# Designing a minibinder against a Mycoplasmatota glutaredoxin

A methionine reaches out from a loop of the target, a glutaredoxin from Mycoplasmatota, to meet two helices of an 89-residue minibinder. All structures and binding effects described here come from computation, and none has been measured at the bench.

Target sequence: MSKLYMLTKPNCPNCSKLKLYLKTALHDQYKDDITIIDKEENYDLFFKMVKQHMVLALPVLIKDDDVLIDVSPQKVKAFLEKYTKKANE

Starting binder sequence: NREKKEKMVEVLHRLLEKVEESKLSDSDKAELKKILNSAASDVKKGEGGGLVKAAKKFYRKASIYAKGDPELAKLAKKAEKDMLSILRQ

A model of the two together, with the target as the first chain:
């Protein structure tokens, strides 16, 4: 089963904004659906994902070959709804 | 070839790190990051002469924005040379 990834790094304001949106506006409902790969916590896997998907922007959401670079609230919610089973959101 | 594309993305990623470490304004950093993201997209598409064109495009654009940071201009030139070397392999 493929995972839904979020690539992040420390000292990244847009990464912090996305995490805050997920925790507050989305009520942490996707916490167990998202595997976070942080540049400093797991550099080897982080860098493999950067090379595999050929993306430099952070934060980024990744499901298989689908990459969401523009992480606005509306697009993030739609992306998560598309790839998870949160039917009542 | 995929191996060459990944090596080029690695070069772009290192350059992004140097942009982030630079003393340029947040606005200038944002413009250079946009150029790097566009270059990564061009590498991913794998268009014929597009890889060489992406390297030259980045150098030209970064040189314009790096007038206030000569060290960044030198790194951009080195990145162009590294990309050309990768393509010649």
């Amino acid at each position: 089963m493929s995972k839904l990834y979020m690539l992040t790094k420390p000292n990244c304001p847009n990464c912090s904004k996305l995490k805050l949106y997920l925790k507050t506006a989305l009520h942490d409902q996707y916490k167990d659906d998202i595997t976070i790969i942080d540049k400093e916590e797991n550099y080897d896997l982080f860098f493999k994902m950067v090379k595999q998907h050929m993306v430099l922007a952070l934060p980024v959401l990744i499901k298989d070959d689908d990459v969401l670079i523009d992480v606005s609230p509306q697009k993030v919610k739609a992306f998560l709804e598309k790839y998870t089973k949160k039917a009542n959101e | 070839n995929r191996e060459k594309k990944e090596k080029m993305v690695e070069v772009l990623h290192r350059l992004l790190e140097k942009v982030e470490e630079s003393k340029l304004s947040d606005s200038d950093k944002a413009e250079l990051k946009k150029i790097l993201n566009s270059a990564a997209s061009d590498v991913k598409k794998g268009e014929g002469g597009g890889l060489v064109k992406a390297a030259k495009k980045f150098y030209r654009k970064a040189s314009i924005y790096a007038k206030g940071d000569p060290e960044l201009a030198k790194l951009a030139k080195k990145a162009e040379k590294d990309m050309l070397s990768i393509l010649r392999q």

That methionine is the target's Met54. Nearby on the target are the loop residue Leu56, a helix bearing Tyr43, Phe46, Phe47 and Val50, and the positively charged Lys9 and Lys39. Each mutant is made from, and compared with, the baseline: the best design so far.

## 1. Alanine 40 to methionine

Ala40, on the binder's second helix, rests against the target's Leu56. With methionine here, the design is predicted to bind about as well, and the baseline stays.

The longer side chain reaches the target's Met54 as well as Leu56. Other contacts shift, and the binder's Lys44 loses its hydrogen bond to the backbone of the target's His53. Gains and losses may simply cancel.

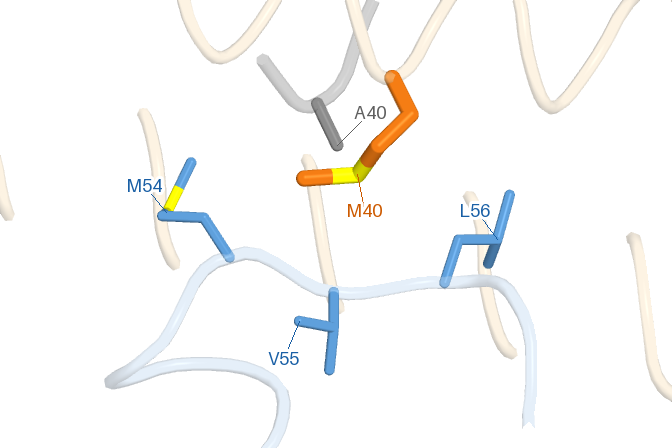
Alanine 40 to methionine, with the old side chain gray, the new one orange and the target's Met54, Val55 and Leu56 blue. Each close-up shows one of several predicted models, with close polar atoms joined by dashes; the discussion ignores those that don't recur across predictions.

## 2. Alanine 40 to tryptophan

The same alanine beside the target's Leu56 becomes tryptophan. This mutant is predicted to bind far worse and is dropped.

No reliable bound arrangement emerges. A space that accepts flexible methionine probably cannot hold a broad, rigid ring system.

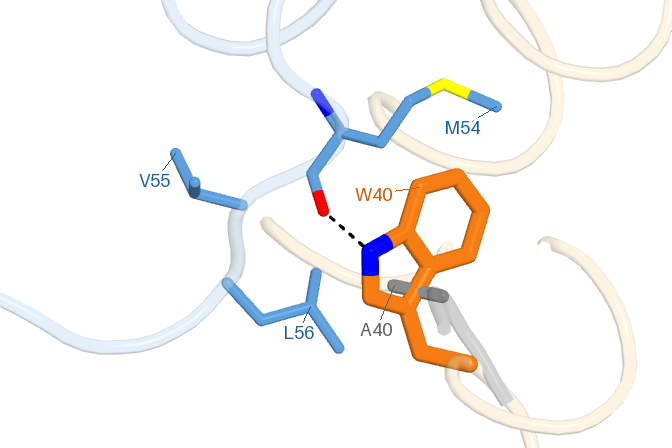
Alanine 40 to tryptophan, with the target's Met54, Val55 and Leu56.

## 3. Glutamate 20 to arginine

Glu20, on the binder's first helix, forms a salt bridge with the target's Lys9. Arginine in its place is predicted to bind far worse, so glutamate stays.

The binder's placement becomes uncertain. Reversing the charge likely turns attraction to the lysine into repulsion.

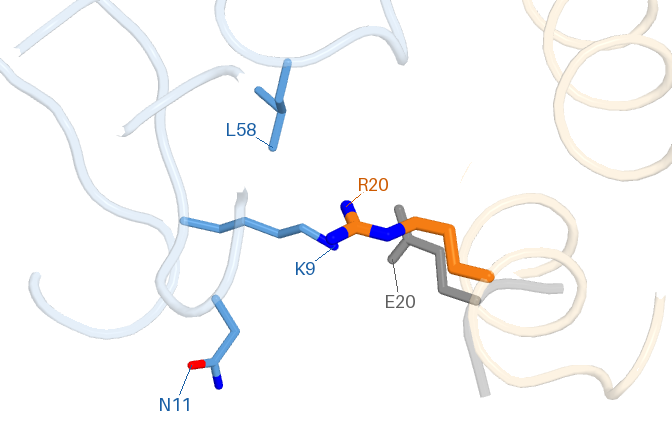
Glutamate 20 to arginine, laid onto the earlier design's pose, with the target's Lys9, Asn11 and Leu58.

## 4. Asparagine 37 to serine

Asn37, on the binder's second helix, only grazes the target's Leu56 and Ala57. The serine mutant is predicted to bind better and becomes the baseline.

Serine touches the same residues just as lightly, so the contacts do not explain the gain. A smaller polar group may sit more easily beside this loop.

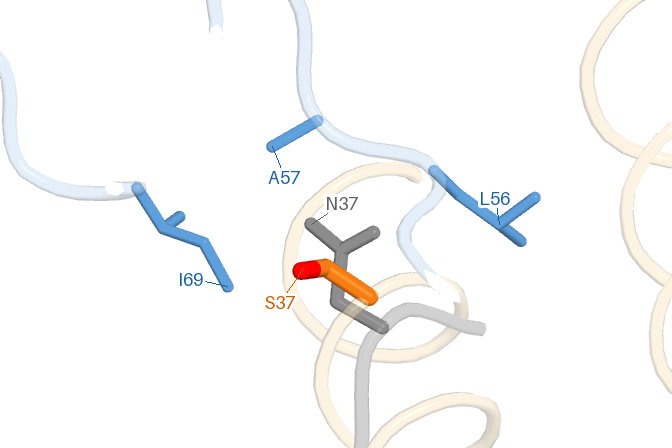
Asparagine 37 to serine, with the target's Leu56, Ala57 and Ile69.

## 5. Leucine 16 to tyrosine

In the new baseline, Leu16 on the binder's first helix just brushes the target's Leu56. Changing it to tyrosine gives a design predicted to bind worse, and leucine is kept.

The ring does press against Leu56, and the binder's His13 picks up the target's Val50. More contact is not enough, perhaps because the ring crowds its neighbours.

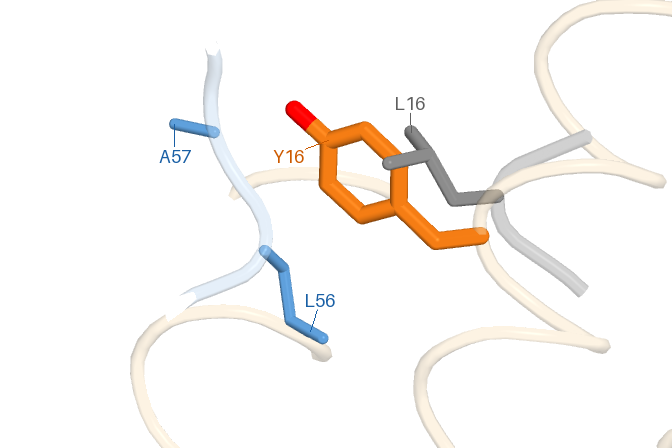
Leucine 16 to tyrosine, with the target's Leu56 and Ala57.

## 6. Leucine 16 to glutamate

Glutamate replaces the same leucine at the edge of the target's Leu56. Predicted binding is about unchanged, as is the baseline.

Glu16 also makes only glancing contact. The binder's His13 gains the target's Val50 and a hydrogen bond to Tyr43, while the binder's Glu6 leaves the target's Lys51. Tolerance of a charge suggests that position 16 need not be hydrophobic.

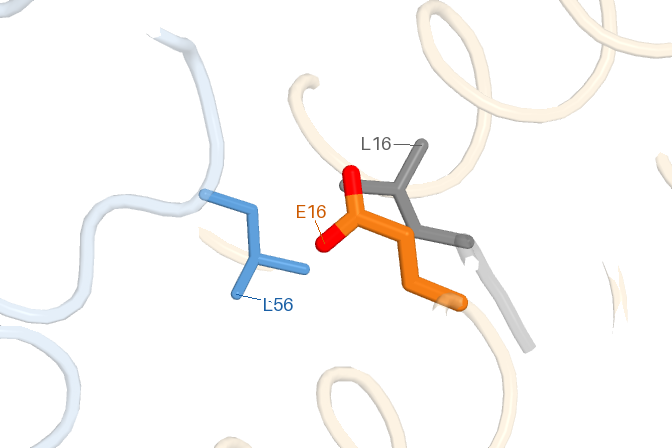
Leucine 16 to glutamate, with the target's Leu56.

## 7. Histidine 13 to lysine

His13, midway along the binder's first helix, lies against the target's Phe47 and Leu56. The lysine mutant is predicted to bind far worse and is set aside.

It has no dependable docked position. A flexible, charged chain is probably a poor substitute for a flat ring on this hydrophobic patch, especially with the target's Lys39 nearby.

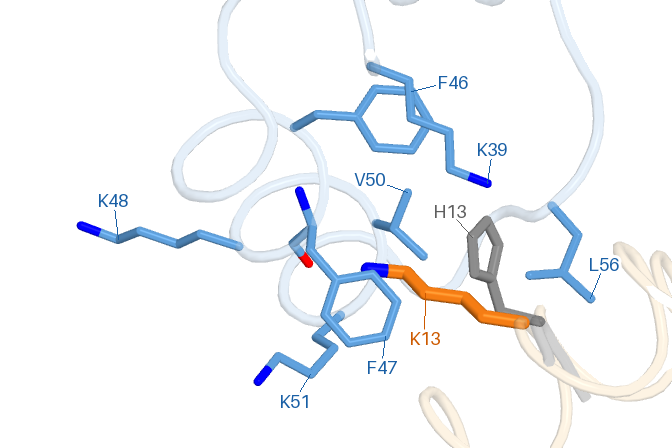
Histidine 13 to lysine, laid onto the earlier design's pose, with target residues including Lys39, Phe47 and Leu56.

## 8. Histidine 13 to phenylalanine

Phenylalanine takes the place of the histidine that touches the target's Phe47 and Leu56. The result is predicted to bind better and is carried forward as the baseline.

Phe13 keeps those partners and adds the target's Tyr43, Phe46 and Val50, while the binder's Arg2 settles against the target's Met54. A larger, wholly nonpolar ring seems to suit this cluster of aromatic and aliphatic side chains.

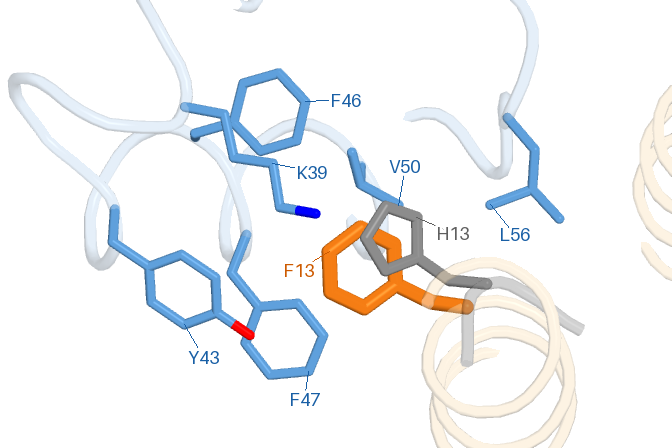
Histidine 13 to phenylalanine, with the target's Lys39, Tyr43, Phe46, Phe47, Val50 and Leu56.

## 9. Phenylalanine 13 to isoleucine

The binder's Phe13 nestles among the target's Tyr43, Phe46, Phe47, Val50 and Leu56. With isoleucine, the design is predicted to bind far worse, and the ring stays.

Ile13 no longer reaches Tyr43 or Phe46, and the binder's Arg14 loses its hold on the target's Tyr43 and Phe47. Being hydrophobic appears insufficient without the ring's reach and flat shape.

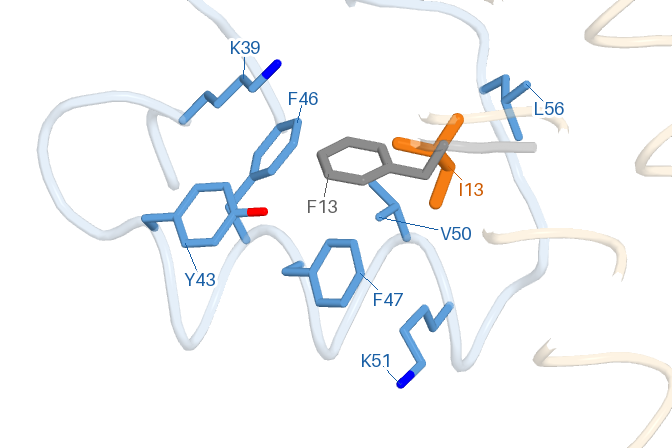
Phenylalanine 13 to isoleucine, with target residues including Tyr43, Phe46, Phe47, Val50 and Leu56.

## 10. Leucine 16 to phenylalanine

The binder's Leu16 still only skims the target's Leu56. Phenylalanine here is predicted to bind far worse and is not adopted.

The complex cannot be modelled with confidence. As with tyrosine, there may be too little room for a ring, particularly one helical turn from the binder's Phe13.

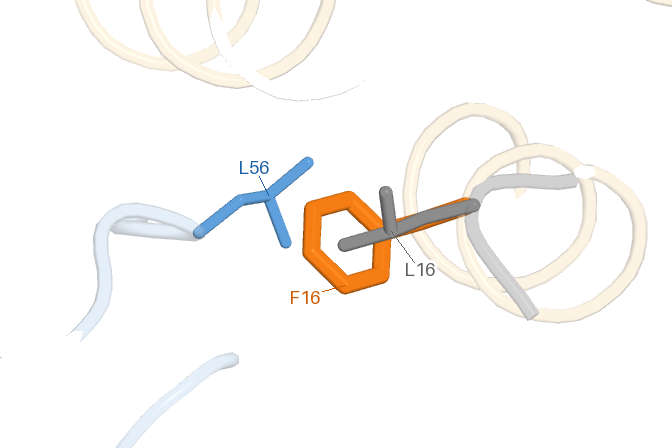
Leucine 16 to phenylalanine, with the target's Leu56.

## 11. Leucine 16 to valine

The leucine that brushes the target's Leu56 is shortened to valine. This mutant is predicted to bind far worse, leaving the baseline in place.

Val16 remains in slight contact, and the binder's Glu17 gains a salt bridge to the target's Lys9. However, the binder's Arg2 releases the target's Gln52 and Met54, and Phe13 loses the target's Tyr43. Valine branches close to the backbone and favors helices less than leucine or glutamate, which may unsettle the first helix.

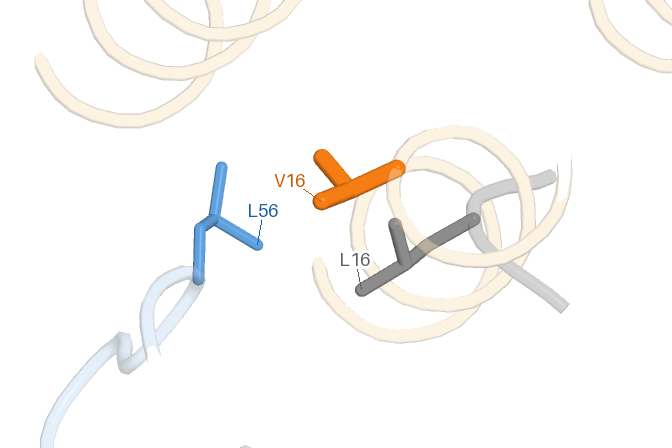
Leucine 16 to valine, with the target's Leu56.

## 12. Arginine 14 to tryptophan

Arg14, on the binder's first helix, hydrogen-bonds to the target's Tyr43 and leans on Phe47. The tryptophan mutant is predicted to bind worse, so arginine is retained.

Trp14 finds no lasting contact with the target, despite the aromatic neighbours. Arginine's long stem and polar tip probably reach them in a way the stiffer side chain cannot.

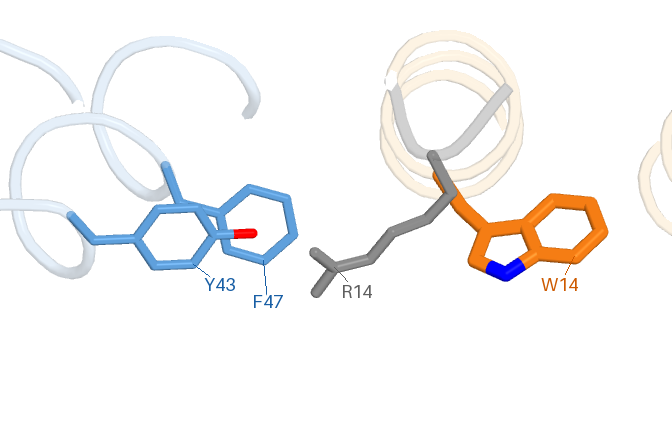
Arginine 14 to tryptophan, with the target's Tyr43 and Phe47.

## 13. Lysine 33 to glutamate

Lys33, on the binder's second helix, sits close to the like charge of the target's Lys9. With glutamate, the design is predicted to bind better and takes over as the baseline.

Glu33 makes only marginal contact with Lys9, so the benefit likely comes from relieving repulsion. In addition, the binder's Phe13 now meets the target's Lys39, and the binder's Ser37 hydrogen-bonds to the backbone of the target's Ala57.

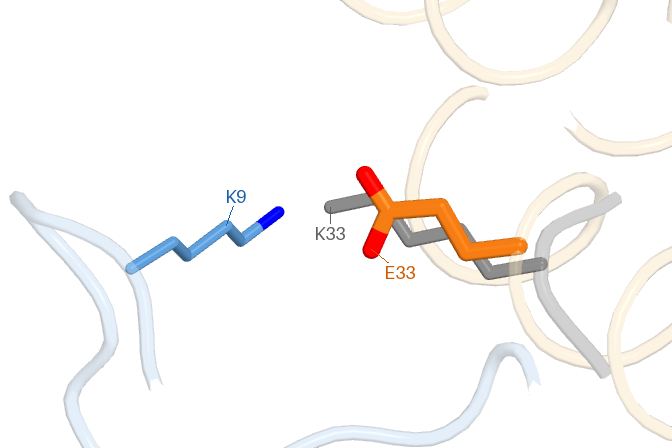
Lysine 33 to glutamate, with the target's Lys9.

## 14. Phenylalanine 13 to tyrosine

Tyrosine adds a hydroxyl to the binder ring that contacts the target's Lys39, Tyr43, Phe46, Phe47, Val50 and Leu56. The mutant is predicted to bind worse, and phenylalanine remains.

Tyr13 hydrogen-bonds to Lys39 but gives up Tyr43 and Val50. The binder's Glu17, Glu20 and Ser37 also lose their polar links to the target's Tyr43, Lys39 and Ala57, respectively. Accommodating the hydroxyl seems to displace the ring and its surroundings.

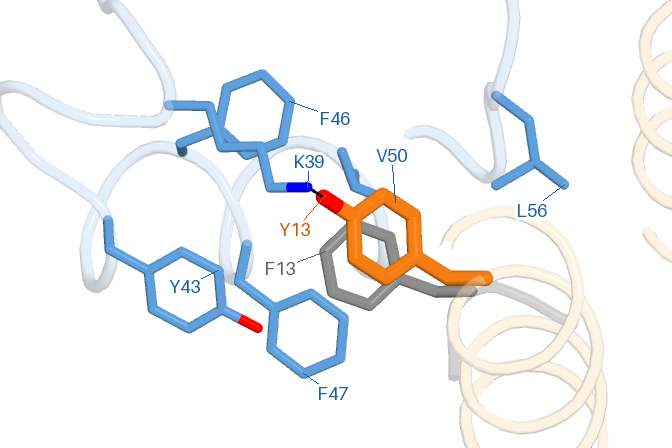
Phenylalanine 13 to tyrosine, with the target's Lys39, Tyr43, Phe46, Phe47, Val50 and Leu56.

## 15. Lysine 44 to leucine

Lys44, on the binder's second helix, lies along the target's Met54 and hydrogen-bonds to the backbone of His53. Leucine is predicted to bind worse and is not kept.

Leu44 preserves the Met54 contact but has no side-chain donor for the hydrogen bond, which probably accounts for the loss.

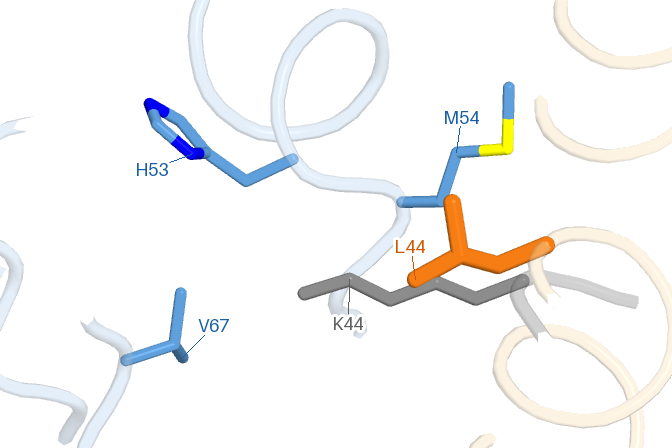
Lysine 44 to leucine, with the target's His53, Met54 and Val67.

## 16. Glutamate 20 to phenylalanine

The binder's Glu20 now forms salt bridges with the target's Lys9 and Lys39. Swapping it for phenylalanine yields a design predicted to bind far worse, and the baseline holds.

The ring rests on Lys9, but the salt bridges vanish, along with the hydrogen bond from the binder's Ser37 to the target's Ala57. Nonpolar contact apparently cannot replace charge pairing here.

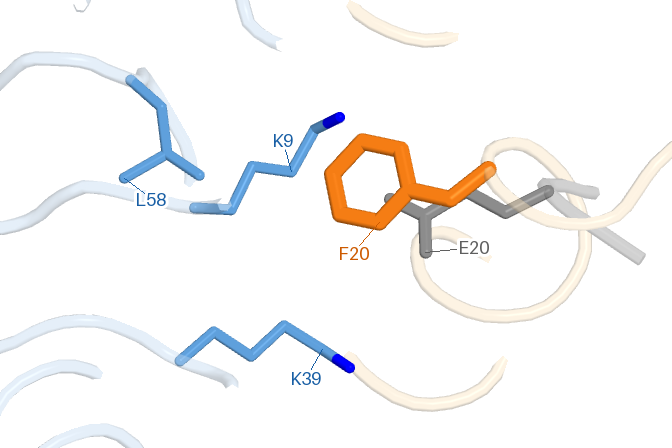
Glutamate 20 to phenylalanine, with the target's Lys9, Lys39 and Leu58.

## 17. Lysine 44 to tyrosine

Tyrosine replaces the binder lysine that touches the target's Met54 and bonds to the His53 backbone. This mutant is predicted to bind far worse and is discarded.

Like leucine, Tyr44 keeps Met54 and loses the hydrogen bond. Its rigid ring may hold the hydroxyl in the wrong place, though the contacts do not show why the penalty is larger.

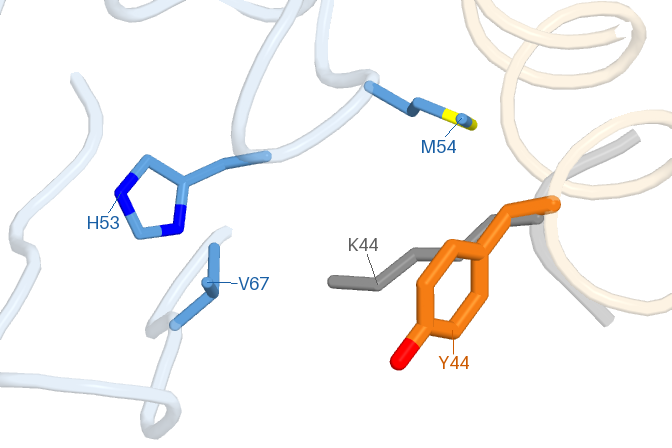
Lysine 44 to tyrosine, with the target's His53, Met54 and Val67.

## 18. Glutamate 20 to lysine

The binder glutamate paired with the target's Lys9 and Lys39 becomes a lysine itself. The design is predicted to bind far worse, so Glu20 is kept.

As with arginine, no trustworthy complex forms in the model. A positive charge facing these lysines is the likely cause.

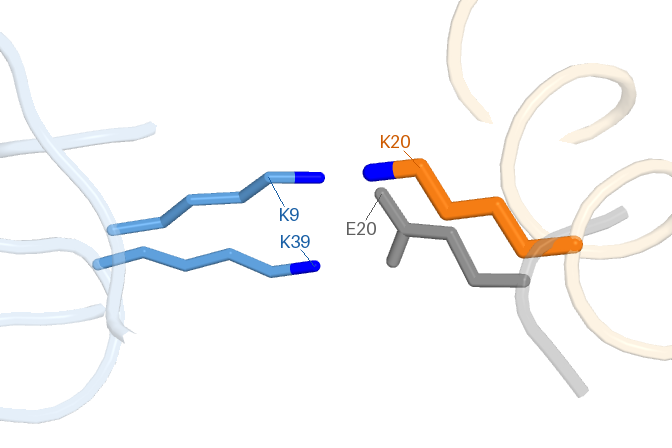
Glutamate 20 to lysine, with the target's Lys9 and Lys39.

## The resulting design

The best design combines asparagine 37 to serine, histidine 13 to phenylalanine and lysine 33 to glutamate. It is predicted to bind far better than the starting binder, with a confidently modelled interface.

Final binder sequence: NREKKEKMVEVLFRLLEKVEESKLSDSDKAELEKILSSAASDVKKGEGGGLVKAAKKFYRKASIYAKGDPELAKLAKKAEKDMLSILRQ

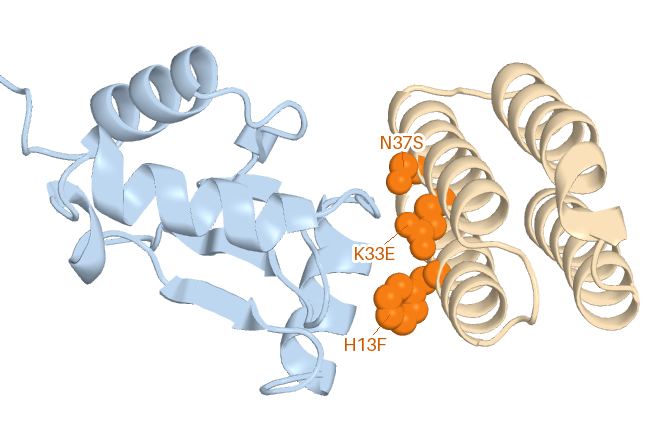
The whole final complex, with the target pale blue, the binder pale orange and the side chains that differ from the start as orange spheres.

## What this target wants from a binder

The predictions favor phenylalanine at binder position 13, set among the target's Tyr43, Phe46, Phe47, Val50 and Leu56. Histidine and tyrosine serve less well, and isoleucine and lysine much less well. Beside it, they favor arginine over tryptophan at 14, reaching the target's Tyr43 and Phe47.

Near the target's Lys9 and Lys39, the predictions favor negative charge: glutamate at binder positions 20 and 33, with the binder's Glu17 also pairing with Lys39. Positive residues at 20 or 33 are best avoided, as is phenylalanine at 20.

Along the target's loop from Met54 to Ala57, the models favor serine at binder position 37 and alanine or methionine at 40, but not tryptophan. At 44 they favor lysine, which both covers Met54 and bonds to the target's His53 backbone. The binder's Arg2, Lys5 and Val9 also surround Met54, though they are untested. Binder position 16 accepts leucine or glutamate, while valine and aromatic rings are predicted to weaken binding.